Scientist: The chemical problem is a mixed surface. The target, a TcmI family type II polyketide cyclase from Streptomyces triticagri, sets proline, phenylalanine and tryptophan close to aspartate, lysine and arginine. A binder has to cover the greasy patches without leaving the charges unanswered. Here are the two chains.

Target sequence: MPPRQPPGQRPGNRVVIVAKIKPGAEESVAGVFADSDATSLPKDIGVRERSLFALNDLYVHIVDFEHDARDAMKIAQQQSGFTDISRRLDPFITPYSPDWSSPADAMASRFYHWHVRD

Starting binder, 93 residues: SEIERAAEIARETNDEVAREEGLTVLDSRIVSVHNGLVKILYVFRLDGEIIFGMNWFYIDSLDPDAVRRKARANARKFARHVLENGDDFGFDV

A model of the two together, with the target as the first chain:
């Protein structure tokens, strides 16, 4: 019998974004997300947890959604505040490569996944 | 400004290329221009679905012909990704 996943969760609920962060911008970037996370937006789109990491100029953003991240993003795209985060991050967050053509290029591919069975 | 003009050339070029590649472009708008990076939000129809994509384009020349040439190459890569994968969201959330 295959392991049973908790109701309301499916594989692919986690998004990992990698980019460059301007040195010293950690507090500013955290502020952008703190402002947004204080609104109804994270609840509306089903964000369960958000973590931002920096190591030198490496930026890692891990967000866990309650449901499939693609469904959450479709809901988010219907809200005007969605693009405001991207604009506010402009001074601080940049792609690693000028040859990248979209944020999808910054999304890490999961190549191994393990979880405890319920 | 010349930077804003270059950004609009990039947006228009991307619209044109996306249609050439077979995507239905419902809307496009520039979200931001900062330090040469243009972020353009696209709304496509693909296989009966409305999908969104964000194009990133670096302006490294203000010459309109140079902008158009680079934008065509960038847009082709973007459009083919969308066609192959559907909208694999990459928006900042």
């Amino acid at each position: 019998m295959p392991p049973r996943q908790p109701p309301g969760q499916r594989p692919g609920n986690r998004v990992v974004i990698v980019a460059k962060i301007k040195p010293g911008a950690e507090e500013s970037v955290a502020g952008v997300f703190a402002d947004s996370d204080a609104t109804s937006l994270p609840k509306d789109i089903g964000v369960r947890e958000r973590s931002l990491f920096a190591l030198n100029d490496l930026y890692v953003h891990i967000v866990d959604f309650e449901h499939d991240a693609r469904d959450a993003m479709k809901i988010a795209q219907q809200q005007s505040g969605f693009t405001d985060i991207s604009r506010r991050l402009d001074p601080f967050i940049t792609p690693y490569s000028p040859d990248w053509s979209s944020p999808a290029d910054a999304m890490a591919s999961r190549f191994y996944h393990w979880h405890v069975r319920d | 400004s010349e930077i804003e003009r270059a950004a609009e050339i990039a947006r228009e070029t991307n619209d044109e290329v996306a249609r050439e590649e077979g995507l239905t472009v419902l809307d496009s708008r520039i979200v931001s221009v900062h330090n040469g990076l243009v972020k353009i939000l696209y709304v496509f129809r693909l296989d009966g679905e409305i999908i969104f994509g964000m194009n990133w384009f670096y302006i490294d020349s203000l010459d309109p012909d140079a902008v158009r040439r680079k934008a065509r190459a960038n847009a082709r890569k973007f459009a083919r990704h969308v066609l192959e994968n559907g909208d694999d969201f990459g928006f900042d959330v």

Colleague: Both the structures and the verdicts on binding here are computed; none of it has been measured. In the starting model, the binder's strands, second helix and C-terminal loop all face the target. That starting design is the first template, and each trial is compared with the best so far.

Scientist: Trial 1 makes three replacements: Trp56 to Tyr in strand 3, Lys77 to Tyr in helix 2 and Asp92 to Ile in the C-terminal loop. What happens?

Colleague: Predicted binding is weaker, so the template stays. In the template, Trp56 covers target residues from Pro95 to Ala106 and pairs backbone to backbone with Ser101. Lys77 forms a salt bridge with target Asp105, and Asp92 hydrogen-bonds to target Ser86. The model cannot place any of the three new side chains reliably. Tyrosine and isoleucine carry no charge to replace what Lys77 and Asp92 offer, which may contribute, but the trial cannot separate the three.

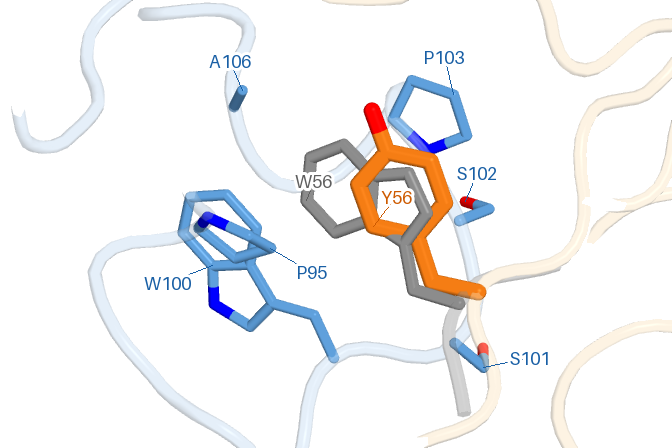
Trp56 to Tyr in close-up, with the old side chain gray, the new one orange, and target residues Pro95, Trp100, Ser101, Ser102, Pro103 and Ala106 blue. Dashes in these pictures mark polar contacts in a single prediction; the text follows the consensus of the predictions, so the two can differ.

Scientist: Trial 2 pairs His81 to Gln, in helix 2, with Phe91 to Ile, in the C-terminal loop.

Colleague: The pair is predicted to be advantageous, and both replacements enter the template. His81 rests on target Ala104, whereas Gln81 hydrogen-bonds to Ser101, Ser102 and Asp105. Phe91 touches Met73, Gln77 and Phe82; Ile91 keeps Phe82 and adds Ala76. A polar side chain plausibly suits the serines and aspartate near position 81, though the gain belongs to the pair.

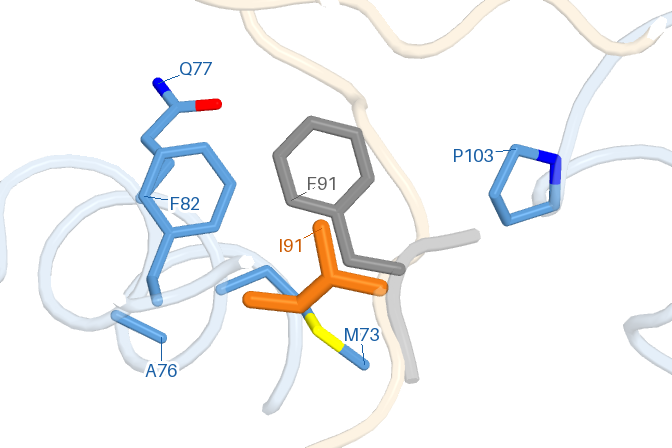
Phe91 to Ile in close-up, with target residues Met73, Ala76, Gln77, Phe82 and Pro103.

Scientist: Trial 3 is a single replacement in strand 2, Lys39 to Met.

Colleague: It is predicted to be damaging, by a large margin, and the template is unchanged. Lys39 makes a salt bridge with target Asp90 and hydrogen-bonds to Ser86, through both its side chain and its backbone. Met39 has no dependable position in the model. The likely reason is charge: methionine is long enough to reach but cannot answer an aspartate.

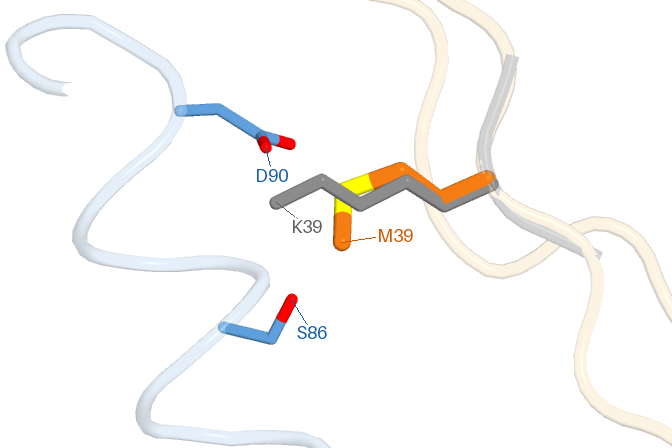
Lys39 to Met, the variant laid onto the earlier design's pose, with target residues Ser86 and Asp90.

Scientist: Trial 4 returns to helix 2 with Lys77 to Leu alone.

Colleague: Weaker predicted binding again, so Lys77 stays in the template. It bonds to the backbone of target Asp99 and forms the salt bridge with Asp105. Leu77 cannot be placed with confidence. As with tyrosine in trial 1, the positive charge is gone, and here no other replacement shares the blame.

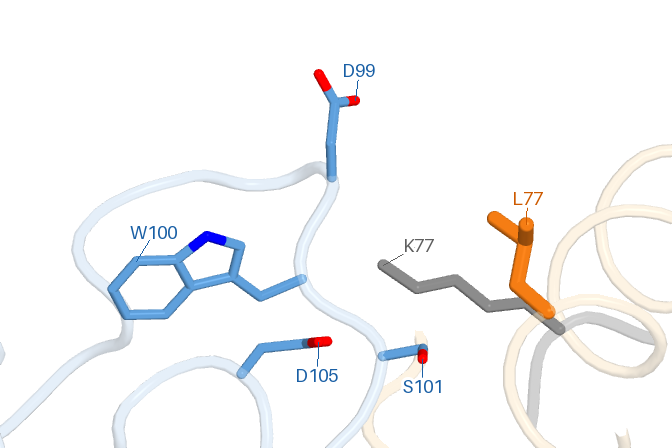
Lys77 to Leu in close-up, with target residues Asp99, Trp100, Ser101 and Asp105.

Scientist: Trial 5 combines Ile51 to Tyr and Trp56 to Tyr, both in strand 3, with Ile91 to Arg in the loop.

Colleague: This trio is predicted to be strongly damaging, and the template holds. Ile51 only grazes target Gln77, Trp56 covers its broad patch, and Ile91 sits on Ala76 and Phe82. None of the new side chains settles into a trustworthy pose. Placing a charged arginine where a greasy residue met Phe82 may hurt, but the three effects cannot be untangled.

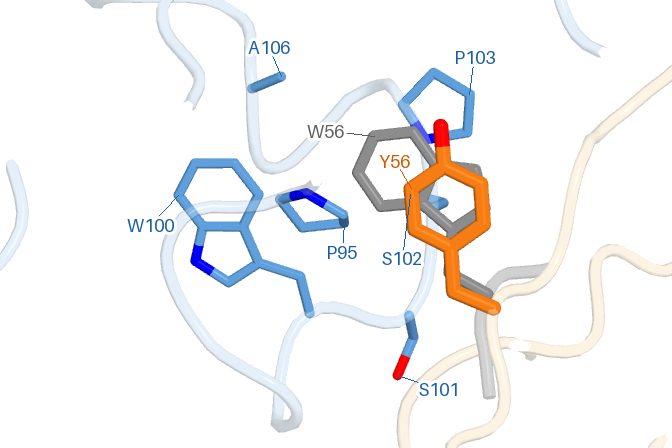
Trp56 to Tyr in close-up, with target residues Pro95, Trp100, Ser101, Ser102, Pro103 and Ala106.

Scientist: Trial 6 replaces Gly53 to Ala in strand 3, and Asp88 to Ser and Asp92 to Pro in the loop.

Colleague: Predicted binding is stronger, and all three replacements join the template. Ala53 merely brushes target Gln77, which Gly53 does not steadily touch. Asp88 has only a faint contact with Arg70; Ser88 hydrogen-bonds to Ser102, and its backbone bonds to Gln77. Asp92 lies against Ile85, Ser86 and Leu89, while Pro92 meets Phe82 and Ile85. A nonpolar proline plausibly suits those last two, but the credit is shared.

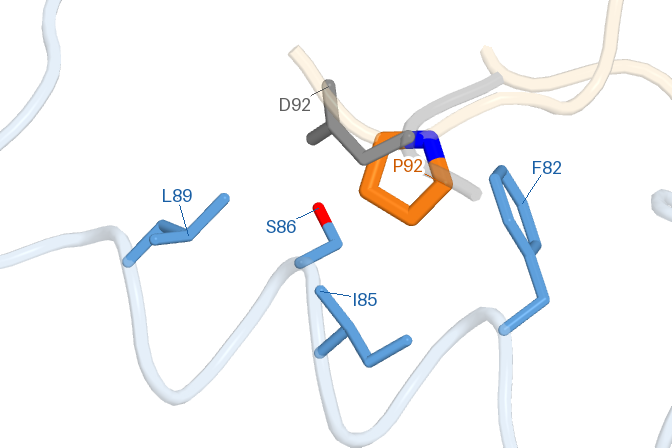
Asp92 to Pro in close-up, with target residues Phe82, Ile85, Ser86 and Leu89.

Scientist: Trial 7 has one replacement, Asn85 to Leu, near the end of helix 2.

Colleague: It is predicted to be advantageous, and Leu85 enters the template. The direct contacts don't explain why: Asn85 has a backbone hydrogen bond to target Arg70, while Leu85 just skims Ala104. Nearby, binder Asp87 gains a salt bridge with target Lys74. That pairing of opposite charges may help, but it is an indirect effect.

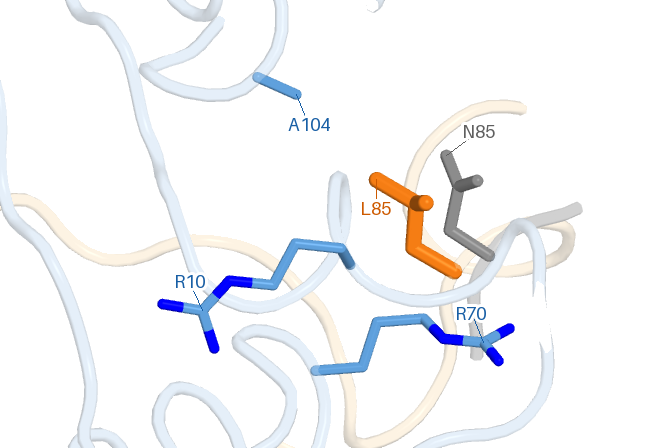
Asn85 to Leu in close-up, with target residues Arg10, Arg70 and Ala104.

Scientist: Trial 8 tries Ser32 to His in strand 1 together with Leu85 to Val in helix 2.

Colleague: Much weaker predicted binding, so the template keeps Ser32 and Leu85. Yet His32 retains the hydrogen bond to target Asp90 and even rests against it. Val85 loses the slight touch on Ala104, and Lys39 drops its bond to the backbone of Ser86. These changes look too small to account for so large a drop.

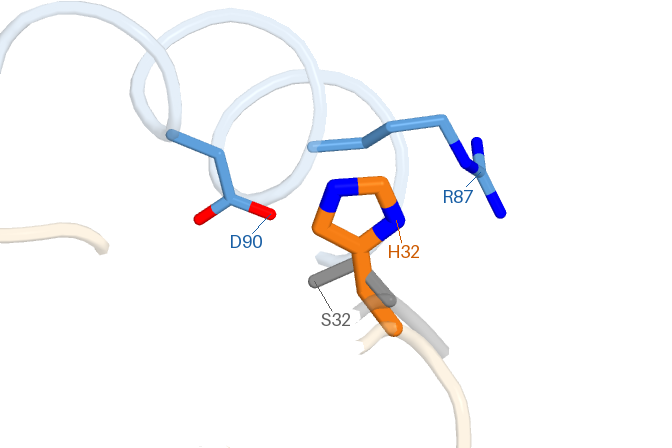
Ser32 to His in close-up, with target residues Arg87 and Asp90.

Scientist: Trial 9 changes two loop positions, Asp87 to Gln and Val93 to Ala.

Colleague: The pair is predicted to be damaging, and the template does not move. Asp87 has its salt bridge with target Lys74 and a backbone bond to Gln77. Gln87 still touches Lys74 and bonds to the backbone of Arg70, but it is neutral, so the salt bridge goes. Val93 sits on Ile45 and Ala76; Ala93 keeps only backbone bonds, now to Tyr59 and His61. The lost charge pairing is a reasonable suspect, not an isolated one.

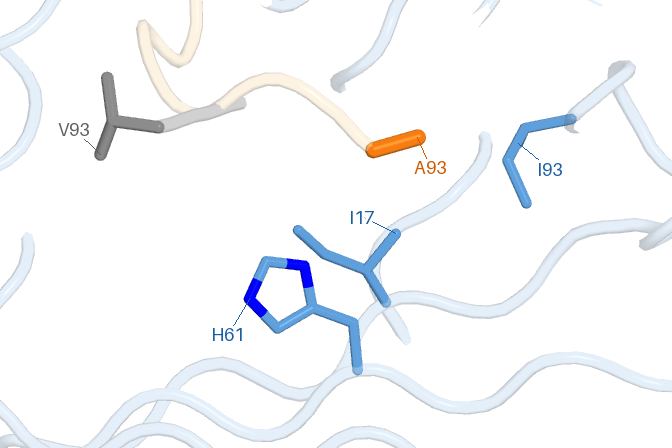
Val93 to Ala, the old binder laid onto the new pose, with target residues Ile17, His61 and Ile93.

Scientist: Trial 10 is Phe89 to Ile, alone, in the loop.

Colleague: Predicted binding is weaker, and Phe89 remains in the template. It lies across target Ser102, Pro103 and Ala104, with a backbone bond to Gln77. Ile89 reaches only Ser102 with its side chain, though its backbone pairs with Ala104. The smaller, non-aromatic side chain probably covers too little of this patch.

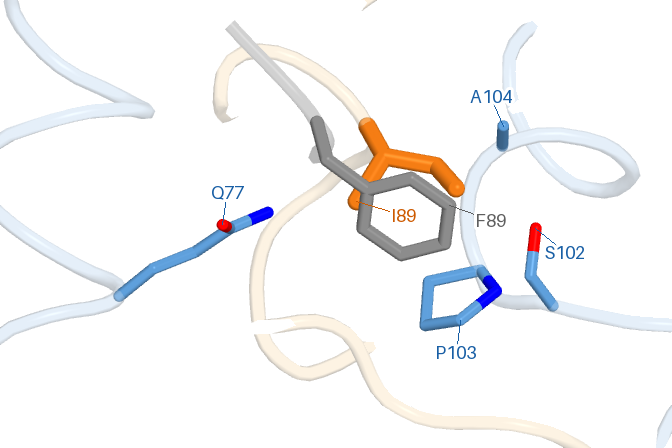
Phe89 to Ile in close-up, with target residues Gln77, Ser102, Pro103 and Ala104.

Scientist: Trial 11 replaces Ile50 to Ala and Met54 to Arg, both in strand 3.

Colleague: Together they are predicted to be damaging; the template stands. Ile50 lightly touches target Gln77 and Gln78, and Ala50 touches nothing steadily. Met54 rests on Ser86 and Pro103, while Arg54 keeps only Pro103. A charged side chain gains no partner there in the model, which may matter, but the alanine could contribute too.

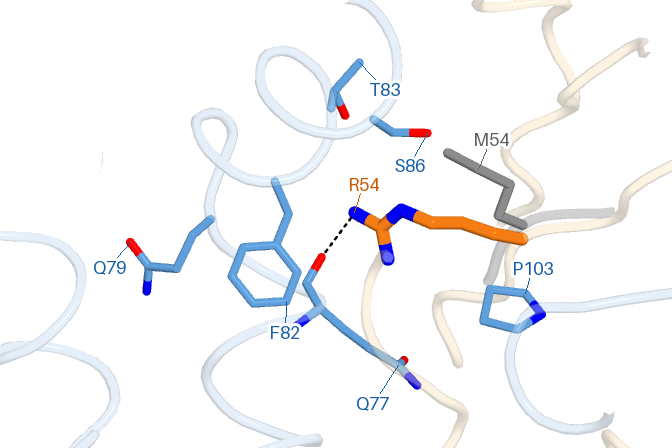
Met54 to Arg in close-up, with target residues Gln77, Gln79, Phe82, Thr83, Ser86 and Pro103.

Scientist: Trial 12 makes three replacements: Asn74 to Leu and Phe78 to Asn in helix 2, and Phe89 to His in the loop.

Colleague: The set is predicted to weaken binding, so none is carried forward. Asn74 hydrogen-bonds to target Ser101 through side chain and backbone; Leu74 only leans on it. Phe78 covers Ser102, whereas Asn78 bonds to Ser101. His89 makes only faint contacts where Phe89 sits firmly. Polarity has been moved from position 74 to 78, and the exchange does not appear to pay, though no single change can be blamed.

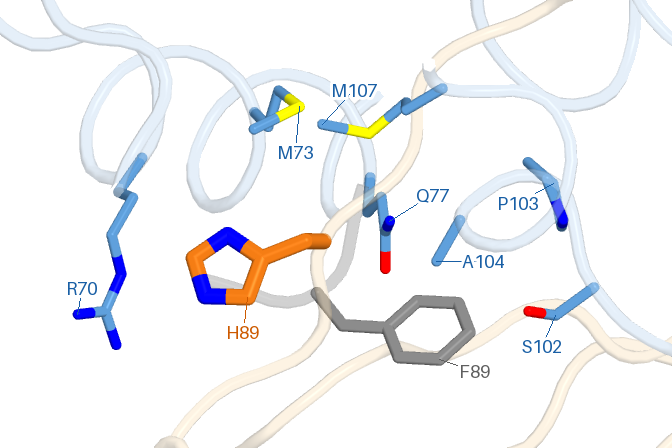
Phe89 to His in close-up, with target residues Arg70, Met73, Gln77, Ser102, Pro103, Ala104 and Met107.

Scientist: Trial 13 combines Phe52 to Tyr and Tyr58 to Gln in strand 3 with Leu62 to Val in the following loop.

Colleague: Predicted binding is stronger, and all three enter the template. The contacts say little about why. Tyr52 keeps Phe52's contacts with target Gln77 and Gln78, including the backbone bond to Gln77. Gln58 holds on to Pro98 but gives up Pro95, and position 62 has no steady contact either way.

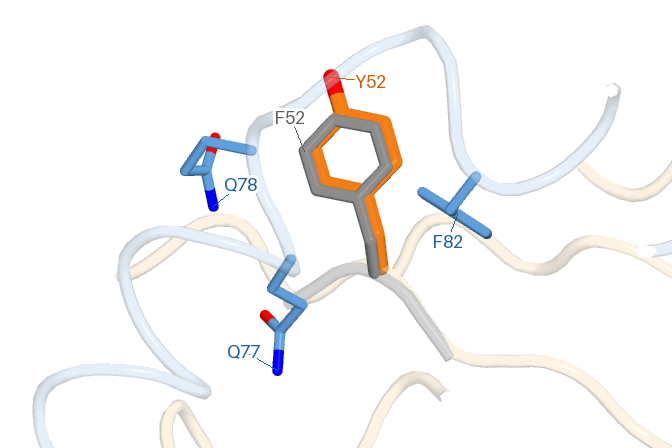
Phe52 to Tyr in close-up, with target residues Gln77, Gln78 and Phe82.

Scientist: Trial 14 brings in two alanines, Ile51 to Ala in strand 3 and Gly90 to Ala in the loop.

Colleague: They are predicted to be damaging, and the template is kept. The new side chains do make contact: Ala51 rests on target Gln77, and Ala90 on Gln77 and Phe82. Elsewhere, Trp56 loses Ala106, Met54 loses Ser86, and Asp87 loses its backbone bond to Gln77. With gains and losses mixed, the contacts don't settle the cause.

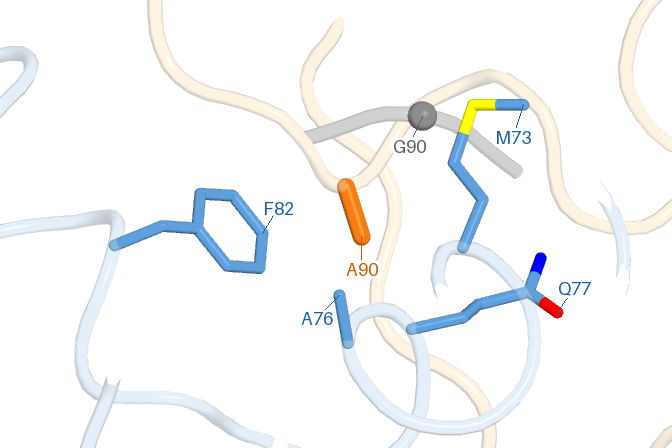
Gly90 to Ala, the old binder laid onto the new pose, with target residues Met73, Ala76, Gln77 and Phe82.

Scientist: Trial 15 takes His34 to Glu in strand 1, Tyr52 to Phe in strand 3 and Ile91 to Phe in the loop.

Colleague: Weaker predicted binding, and the template is untouched. His34 touches target Asp90 and Pro91; Glu34 stays against Asp90, where two negative charges likely repel. Phe52 loses the backbone bond to Gln77. Phe91 actually touches more, including Val63, Phe65 and Phe82, so extra contact does not rescue the set.

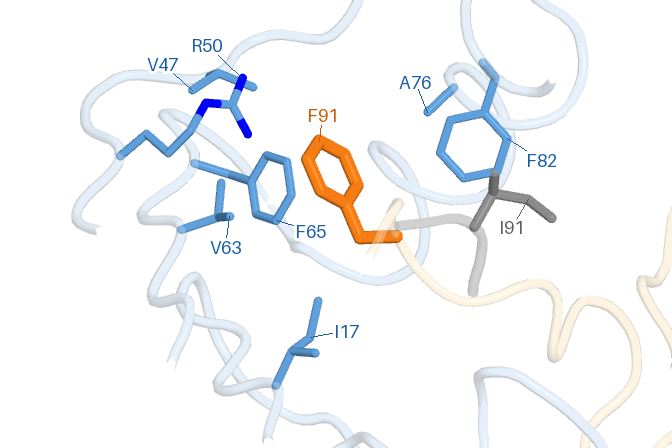
Ile91 to Phe in close-up, with target residues Ile17, Val47, Arg50, Val63, Phe65, Ala76 and Phe82.

Scientist: Trial 16 replaces Asn74 to Val and Phe78 to Ile, both in helix 2.

Colleague: The pair is predicted to be highly damaging, so the template stays as trial 13 left it. Val74 loses both of Asn74's hydrogen bonds to target Ser101 and barely reaches it. Ile78 shifts from Ser102 to Ser101. A nonpolar valine cannot replace the amide's side-chain bond, a likely part of the loss.

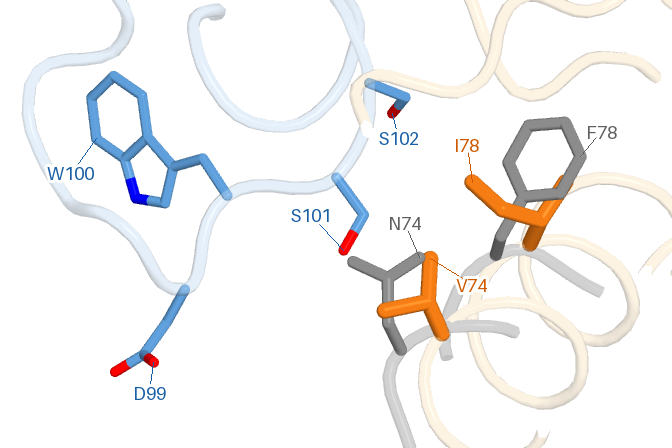
Asn74 to Val and Phe78 to Ile in close-up, with target residues Asp99, Trp100, Ser101 and Ser102.

Scientist: Which design is the overall best, then?

Colleague: The one from trial 13, with predicted binding far stronger than the start's. It carries Tyr52, Ala53, Gln58, Val62, Gln81, Leu85, Ser88, Ile91 and Pro92.

Final binder: SEIERAAEIARETNDEVAREEGLTVLDSRIVSVHNGLVKILYVFRLDGEIIYAMNWFQIDSVDPDAVRRKARANARKFARQVLELGDSFGIPV

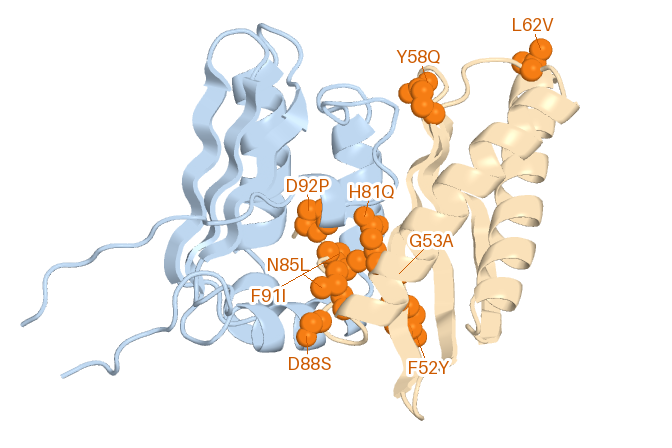
The whole final complex, target pale blue and binder pale orange, with side chains that differ from the start as orange spheres.

Scientist: What does this target want from a binder?

Colleague: The predictions most clearly favor lysine at 39 and 77, facing target Asp90 and Asp105. Each was replaced alone by a neutral side chain, and each time predicted binding fell. They also favor phenylalanine at 89, over Ser102 and Pro103, and leucine rather than asparagine at 85, though that last preference lacks a clear contact explanation.

Other lessons rest on combined replacements, so hold them loosely. Trp56 covers the broadest patch, and both trials that shrink it to tyrosine do worse. Asn74, bonding to Ser101, and Phe78, on Ser102, look worth keeping as a pair. Gln81 suits the polar spot by Ser102 and Asp105, Asp87 pairs with Lys74, and a mid-sized greasy residue such as Ile91 fits beside Phe82.

What to avoid, on these predictions, is neutralizing the two lysines or trimming Phe89. More tentatively, avoid adding negative charge near Asp90 or arginine at 54 or 91. And don't judge a replacement by contact alone: several that keep or gain contacts still come with weaker predicted binding.